# Side-chain changes in a minibinder against a Magnetococcus cupin

The surface covered by the starting binder ran across a strand face of the target, a Cupin 2 conserved barrel domain protein from Magnetococcus, and into a pocket lined with histidines and hydrophobic side chains. The binder had 63 residues, forming three helices and a short C-terminal loop. All structures and effects on binding described here were computed, and none was measured.

Target sequence: MVMIQRFEWPNQAAMEQEMRQLGCYPITYHYAPNSYFAPHTHGVDKIVGVVAGCFLLRLQGQRVELGPMQGVRVPALVRHDAEVVGEETVISVDALAVAGDFLG

Starting binder sequence: SEEELSEEEEEKVRAFLEMIRRFLRVVREQGVSEEADKAMRELQELAEEDPVLYRLYREFLGV

Modelled complex:
């Protein structure tokens, strides 16, 4: 059974606070409509949290559609792709794990 | 072609990659910190002004 860890926050400040408490460094990006991120992996865990727009990630055989204040964990070495859905720019906080216990 | 990247452009890319490696090292050692924030601001300032550097910034640190 593949379990995908999902998040929901009341606002961006709470999102970033939890990311930091989990040991991640949050970085905010703007991804334009029609952006596509071909399948790839990262060497560290990441949390992807959407502030605005609609972001579709595919990982572990599942489609995860994220709207504002929703997020998903992308574990280290897990293959994923991503695309901006619709005509809005996605504002995303992509937080990368720095060390330790977030992974477990 | 290969001639589209000058020696100056290659040095700029190499320096930016070193800045990314330094940022990642600071983050690994200190987590969220003033030093990490300063390093990130420096990366962002350069990436906002240069599309080649923006691609690297997005590639190594983005989704």
């Amino acid at each position: 059974m593949v379990m995908i860890q999902r998040f929901e926050w009341p606002n961006q400040a709470a999102m970033e606070q939890e990311m930091r408490q989990l040991g991640c460094y949050p970085i905010t990006y703007h991804y334009a409509p029609n952006s596509y991120f071909a399948p790839h992996t990262h060497g560290v865990d990441k949390i992807v949290g959407v502030v605005a727009g609609c972001f579709l990630l595919r990982l572990q055989g599942q489609r995860v559609e994220l709207g504002p204040m929703q997020g998903v964990r992308v574990p280290a070495l897990v293959r994923h792709d991503a695309e901006v859905v619709g005509e809005e720019t996605v504002i995303s906080v992509d937080a990368l794990a720095v060390a330790g216990d977030f992974l477990g | 072609s290969e001639e589209e990247l000058s020696e100056e452009e290659e040095e700029k890319v190499r320096a930016f990659l070193e800045m990314i490696r330094r940022f990642l090292r600071v983050v690994r050692e200190q987590g969220v910190s003033e030093e990490a924030d300063k390093a990130m601001r420096e990366l962002q300032e350069l990436a906002e002004e240069d599309p080649v550097l923006y691609r690297l910034y997005r590639e190594f640190l983005g989704v």

Binder F23, V27, V32, A36 and M40 clustered around target Y25, to which binder D37 formed a hydrogen bond. The third helix lay against target Y29, Y31 and F37, and the binder's last residue, V63, occupied the pocket. Each mutant was made from the running best, initially this design, and compared with it.

## 1. L24→E and G62→S

The pair was predicted to be neutral and was not kept. In the binder's terminal loop, S62 lay against target Y29 and Y31, and its backbone bonded to target H42 and K46, where glycine had bonded to Y29 and K46. Binder position 24 remained marginal to the interface. Binder R28 gained packing against target V98, while binder Y57 lost its backbone bond to target Y29, so gains and losses may have cancelled.

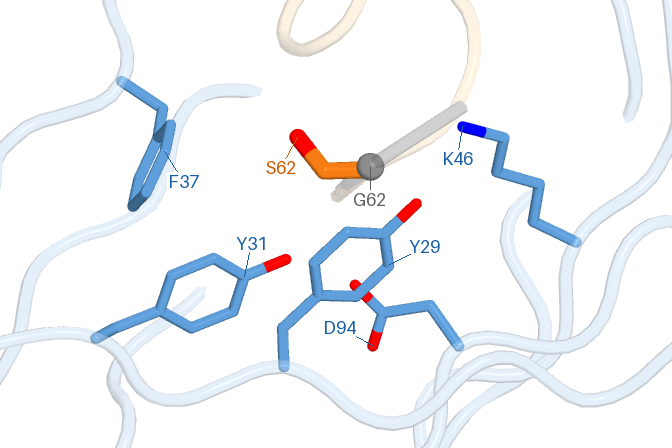
Binder G62→S, with the old residue in gray, the new in orange, and target Y29, Y31, F37, K46 and D94 in blue. The close-ups each come from a single predicted structure, whose polar contacts are dashed; the text follows the consensus of the predictions, so the two can differ.

## 2. R28→F and L61→E

These changes were predicted to be deleterious and were dropped. On binder helix 1, F28 covered target V44, L96 and V98, where arginine had only grazed V98. On helix 3, E61 gave up leucine's contact with target I27 but met target L96 and formed a salt bridge with target K46. However, binder Y57 and G62 lost their backbone bonds to target Y29, and binder V32 left target Y25. These losses may have outweighed the new contacts.

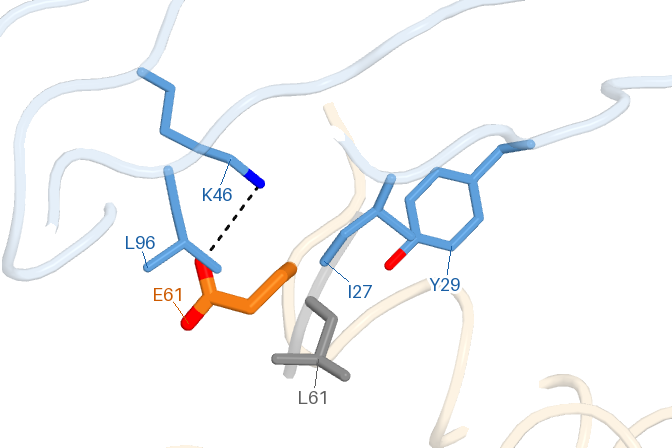
Binder L61→E beside target I27, Y29, K46 and L96.

## 3. G31→Q and V63→N

This mutant was predicted to be strongly deleterious and was discarded. Binder G31, in a loop, had only skimmed target V98, whereas V63 had nestled among target Y31, F37, V48, F55, L57 and A82. The mutant could not be placed reliably on the target. A polar amide plausibly suited that hydrophobic lining poorly, although losing a flexible loop glycine may also have mattered.

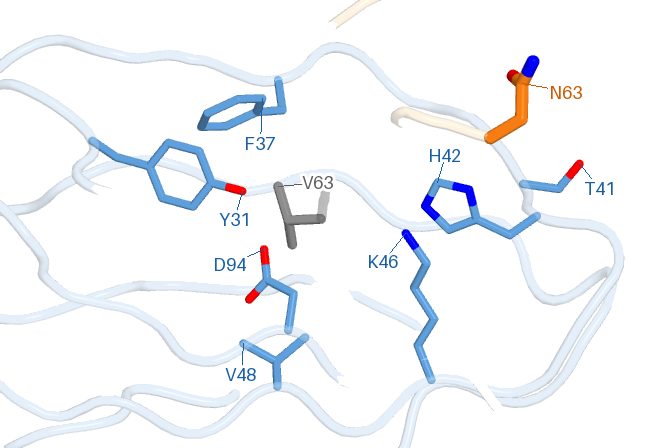
Binder V63→N, overlaid on the earlier pose, with target Y31, F37, H42, V48 and D94.

## 4. D37→W and R58→Y

A strongly deleterious effect was predicted, and the running best stood. Binder D37 on helix 2 had hydrogen-bonded to target Y25, and R58 on helix 3 had rested on target Y31 and F37. Rigid aromatic rings may have crowded either site, but with no dependable bound structure the cause remained open.

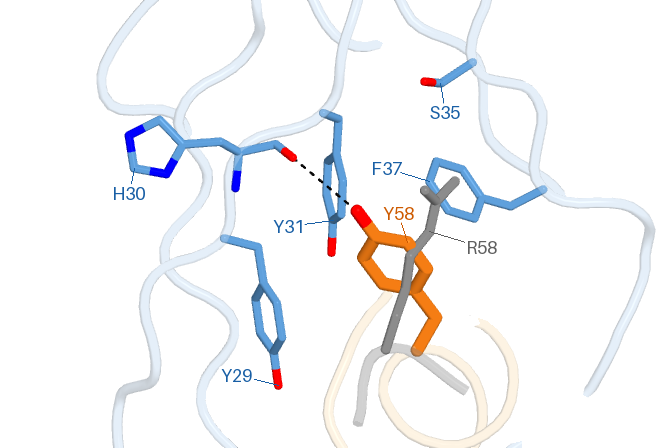
Binder R58→Y near target Y29, H30, Y31, S35 and F37.

## 5. V32→I and D37→G

Together these were predicted to be deleterious, and neither was retained. Binder loop residue V32 had touched target R20 and Y25, close to the bond made by binder D37. Glycine cannot supply that side-chain bond and tends to destabilize helices, while isoleucine adds bulk. Either could have contributed, since the mutant's placement was uncertain.

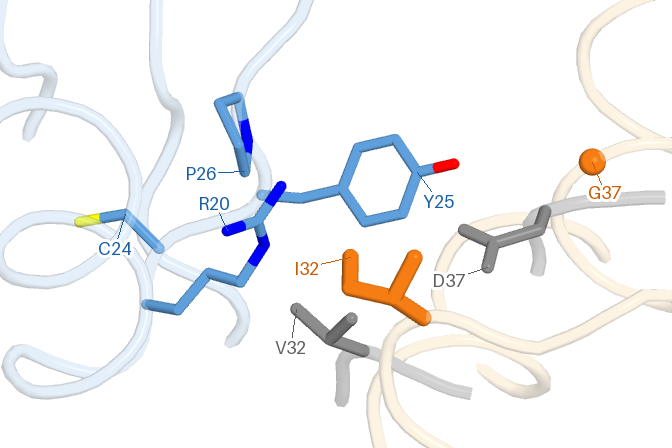
Binder V32→I and D37→G with target R20, C24, Y25 and P26.

## 6. R28→L and V32→W

The combination was predicted to be strongly deleterious and was set aside. Binder R28 had made only glancing contact with target V98, while V32 had fitted against target R20 and Y25. No trustworthy complex emerged. Tryptophan may have been too large for valine's place, though its effect was not separated from that of the leucine.

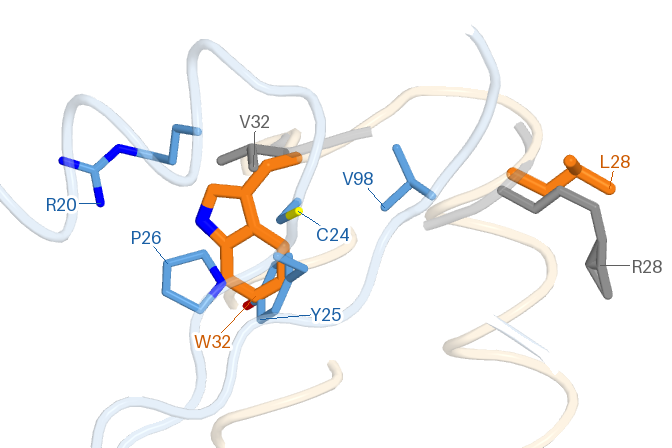
Binder V32→W and R28→L, overlaid on the earlier pose, with target R20, Y25 and V98.

## 7. F60→E

This single change was predicted to be neutral and was not adopted. Binder F60 on helix 3 had no persistent partner on the target, and glutamate only just reached target K46. The position apparently contributed little to the interface in this design.

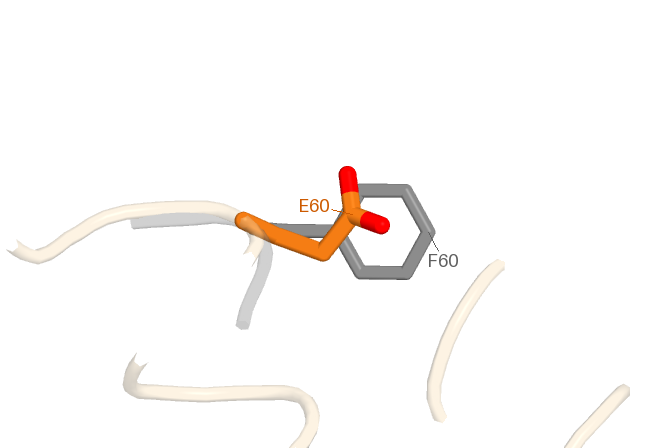
Binder F60→E, with no target residue near enough to be drawn.

## 8. L24→E, R58→M and G62→S

The three changes were predicted to be beneficial, and the mutant became the running best. Binder E24 settled against target V44, and S62 again met target Y29 and Y31, with backbone bonds to H42 and K46. Binder Y57 exchanged its backbone bond to target Y29 for a side-chain bond.

Only R58→M distinguished this design from the neutral mutant 1, so methionine made the difference in this background. Yet it merely brushed target Y29, Y31 and F37, whereas arginine had packed against the latter two. The contacts therefore did not readily explain the gain, although a flexible, uncharged side chain may have been easier to accommodate beside the pocket.

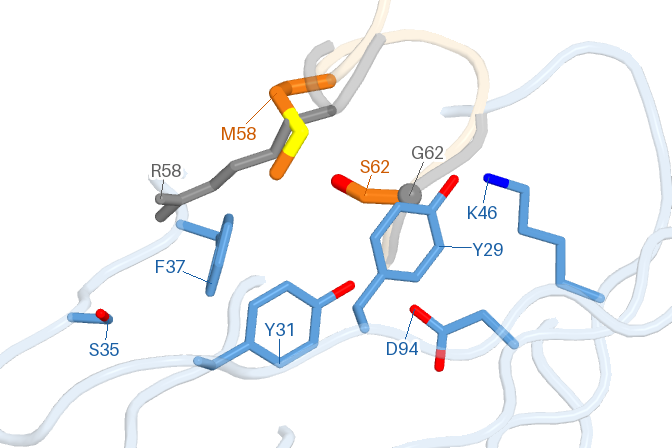
Binder G62→S and R58→M among target Y29, Y31, F37, K46 and D94.

## 9. F23→I, A36→L and S62→K

This set was predicted to be strongly deleterious and went no further. Binder F23 and A36 had both flanked target Y25, and S62 had sat close to target K46. The new contacts could not be assigned with confidence. Reshaping the cluster around Y25 may have spoiled its fit, or lysine may have been crowded and repelled near K46.

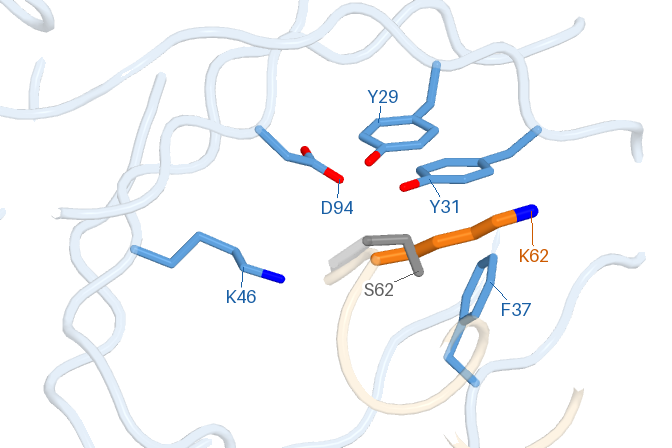
Binder S62→K with target Y29, Y31, F37, K46 and D94.

## 10. R28→Y, D37→L and F60→T

The mutant was predicted to be strongly deleterious, leaving the running best unchanged. Beforehand, binder R28 had leaned on target V98, D37 had bonded to target Y25, and the F60 backbone had bonded to target K46. No convincing binding mode was found. Leucine's inability to replace the aspartate's hydrogen bond was one possible cause, consistent with mutants 4 and 5.

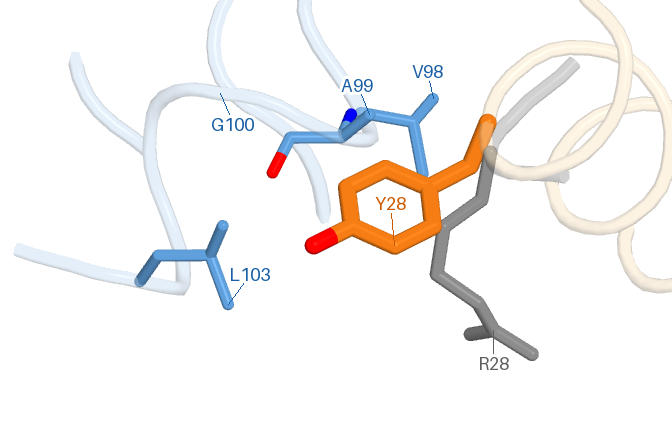
Binder R28→Y, overlaid on the earlier pose, near target V98, A99, G100 and L103.

## 11. V63→R

On its own, this change was predicted to be strongly deleterious, and it was rejected. Binder V63 had made backbone hydrogen bonds to target Y31, H40, H42, H80 and D94, with its side chain against target Y31, F37, F55 and A82. With arginine, the binder had no well-defined position. The pocket probably could not house a long, charged side chain while preserving those bonds.

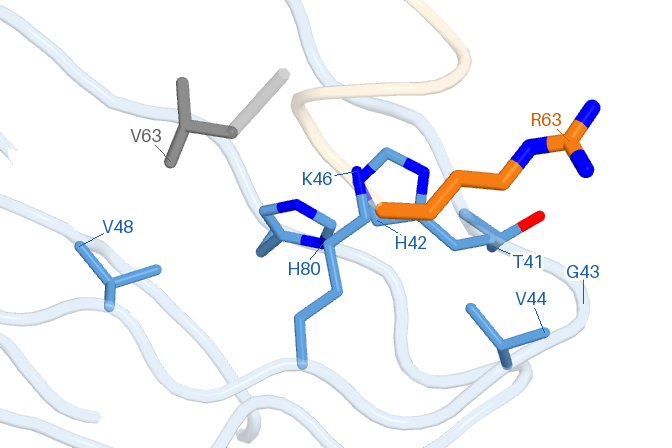
Binder V63→R, overlaid on the earlier pose, with target H42, K46, V48 and H80.

## 12. D37→Q, L61→V and V63→I

These changes were predicted to be strongly deleterious and were not carried forward. They altered the binder's hydrogen-bond partner for target Y25, the leucine against target L96 and the valine in the pocket, and the resulting complex was unreliable. Even one extra carbon may have overfilled the pocket, but the longer glutamine or the β-branched valine in helix 3 could equally have been responsible.

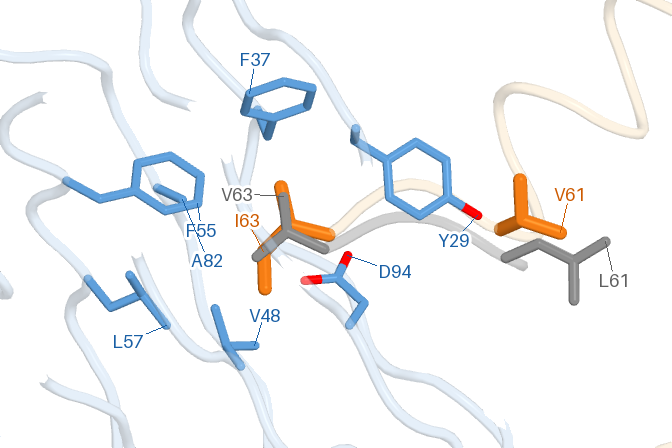
Binder V63→I and L61→V with target Y29, F37, V48, F55, L57 and A82.

## 13. M40→L and E59→Y

A beneficial effect was predicted, and both changes entered the running best. On binder helix 2, L40 kept methionine's contacts with target Y25 and I27. On helix 3, Y59 lay against target H40, whereas glutamate had made a backbone bond to target H42. Ring contact at the pocket's edge, a less flexible hydrophobe on the strand face, or both may have helped.

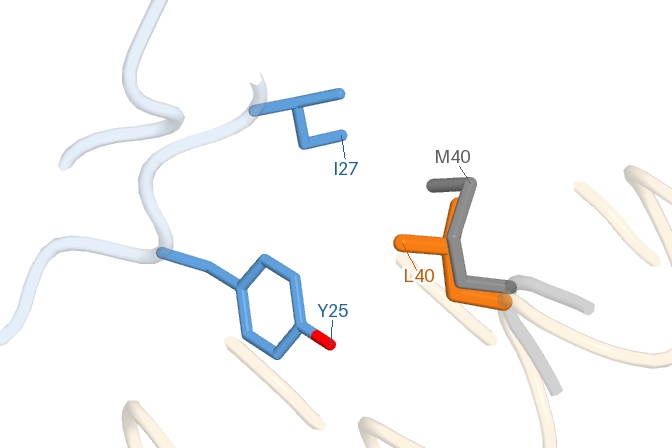
Binder M40→L beside target Y25 and I27.

## 14. F23→M and L56→V

This pair was predicted to be beneficial and was carried forward. Binder M23 stayed against target Y25 but gave up phenylalanine's contact with target L96. Position 56 on binder helix 3 had no lasting target contact before or after. The gains lay elsewhere on helix 1, where binder L17 met target L103 and binder I20 met target F102 and L103. Smaller side chains may have made room for this C-terminal tail of the target, though neither change was tested alone.

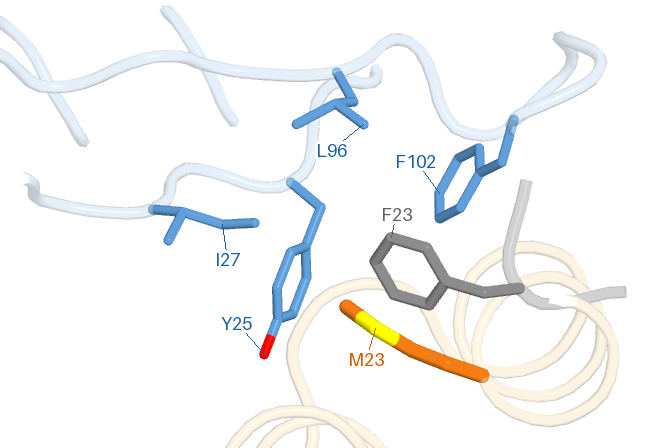
Binder F23→M with target Y25, I27, L96 and F102.

## 15. L17→F, F60→E and S62→A

The combination was predicted to be strongly deleterious and was discarded. Binder positions 17 and 60 both lost contact with target L103. Binder I20 also parted from the target's tail, and R21 lost its salt bridge to target D101. Binder A62 still touched target Y29 and Y31 but lacked the backbone bond to K46, and added contacts from binder L61 and V63 did not compensate.

Release of the tail was a plausible cause. F60→E had been neutral in mutant 7, but the phenylalanine had since acquired a partner in target L103, so that tolerance may no longer have applied.

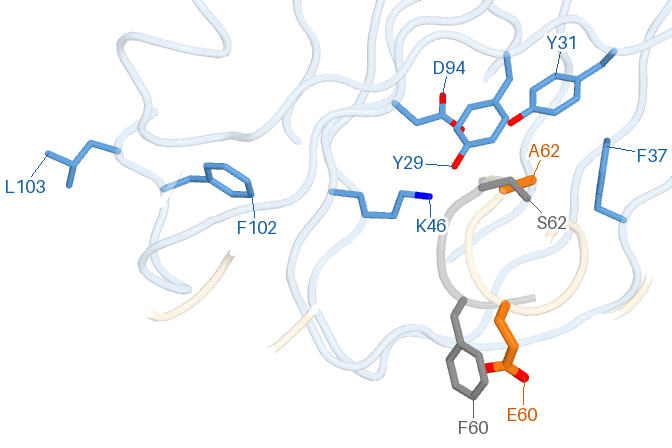
Binder S62→A and F60→E with target Y29, Y31, K46, F102 and L103.

## 16. L17→K

The change was predicted to be beneficial and gave a new running best. On binder helix 1, lysine lay against target L103 just as leucine had, so the contacts did not account for the gain. Its aliphatic stem may have preserved the packing while its charged tip suited an exposed edge.

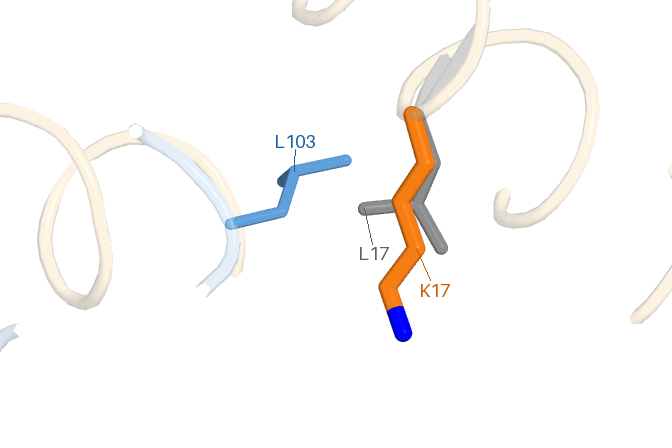
Binder L17→K beside target L103.

## The resulting design and the target's preferences

Mutant 16 was the best design overall and was predicted to bind far better than the start. It carried L17→K, F23→M, L24→E, M40→L, L56→V, R58→M, E59→Y and G62→S.

Final binder sequence: SEEELSEEEEEKVRAFKEMIRRMERVVREQGVSEEADKALRELQELAEEDPVLYRVYMYFLSV

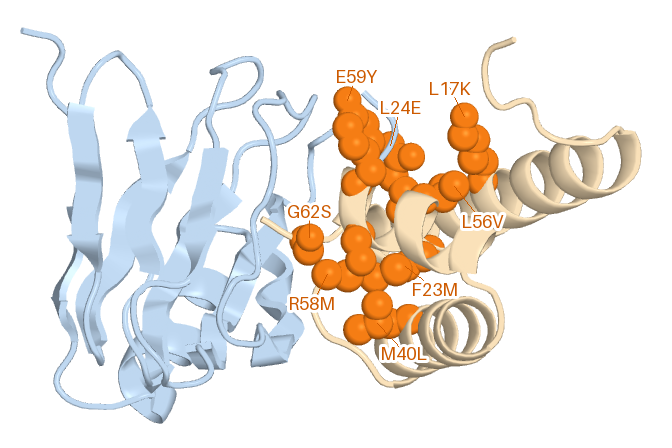
The whole final complex, with the target in pale blue, the binder in pale orange and side chains that differ from the start as orange spheres.

In the target's pocket, the predictions favored a small hydrophobic residue at the binder's terminus, V63, with its backbone hydrogen-bonded to the surrounding polar groups. Leading into it, the favored binder had a small S62, a hydrophobic L61, an uncharged M58, and tyrosines at 57 and 59 against target Y29 and H40. Around target Y25, it used modestly sized hydrophobic side chains at binder positions 23, 27, 32, 36 and 40, together with the hydrogen bond from D37. The target's tail was held at L103 by binder K17, I20, R21 and F60, with R21 also pairing with target D101. Binder E24 touched target F102 but lay near the like charge of D101, and it was never shown to help alone.

The clearest thing to avoid was arginine at binder position 63. More broadly, the predictions disfavored every mutant that replaced binder R28, V32, D37, L61 or V63, as well as the one that released the target's tail. Most of those changes came in groups, so they argued for caution at these positions without establishing that each residue was essential.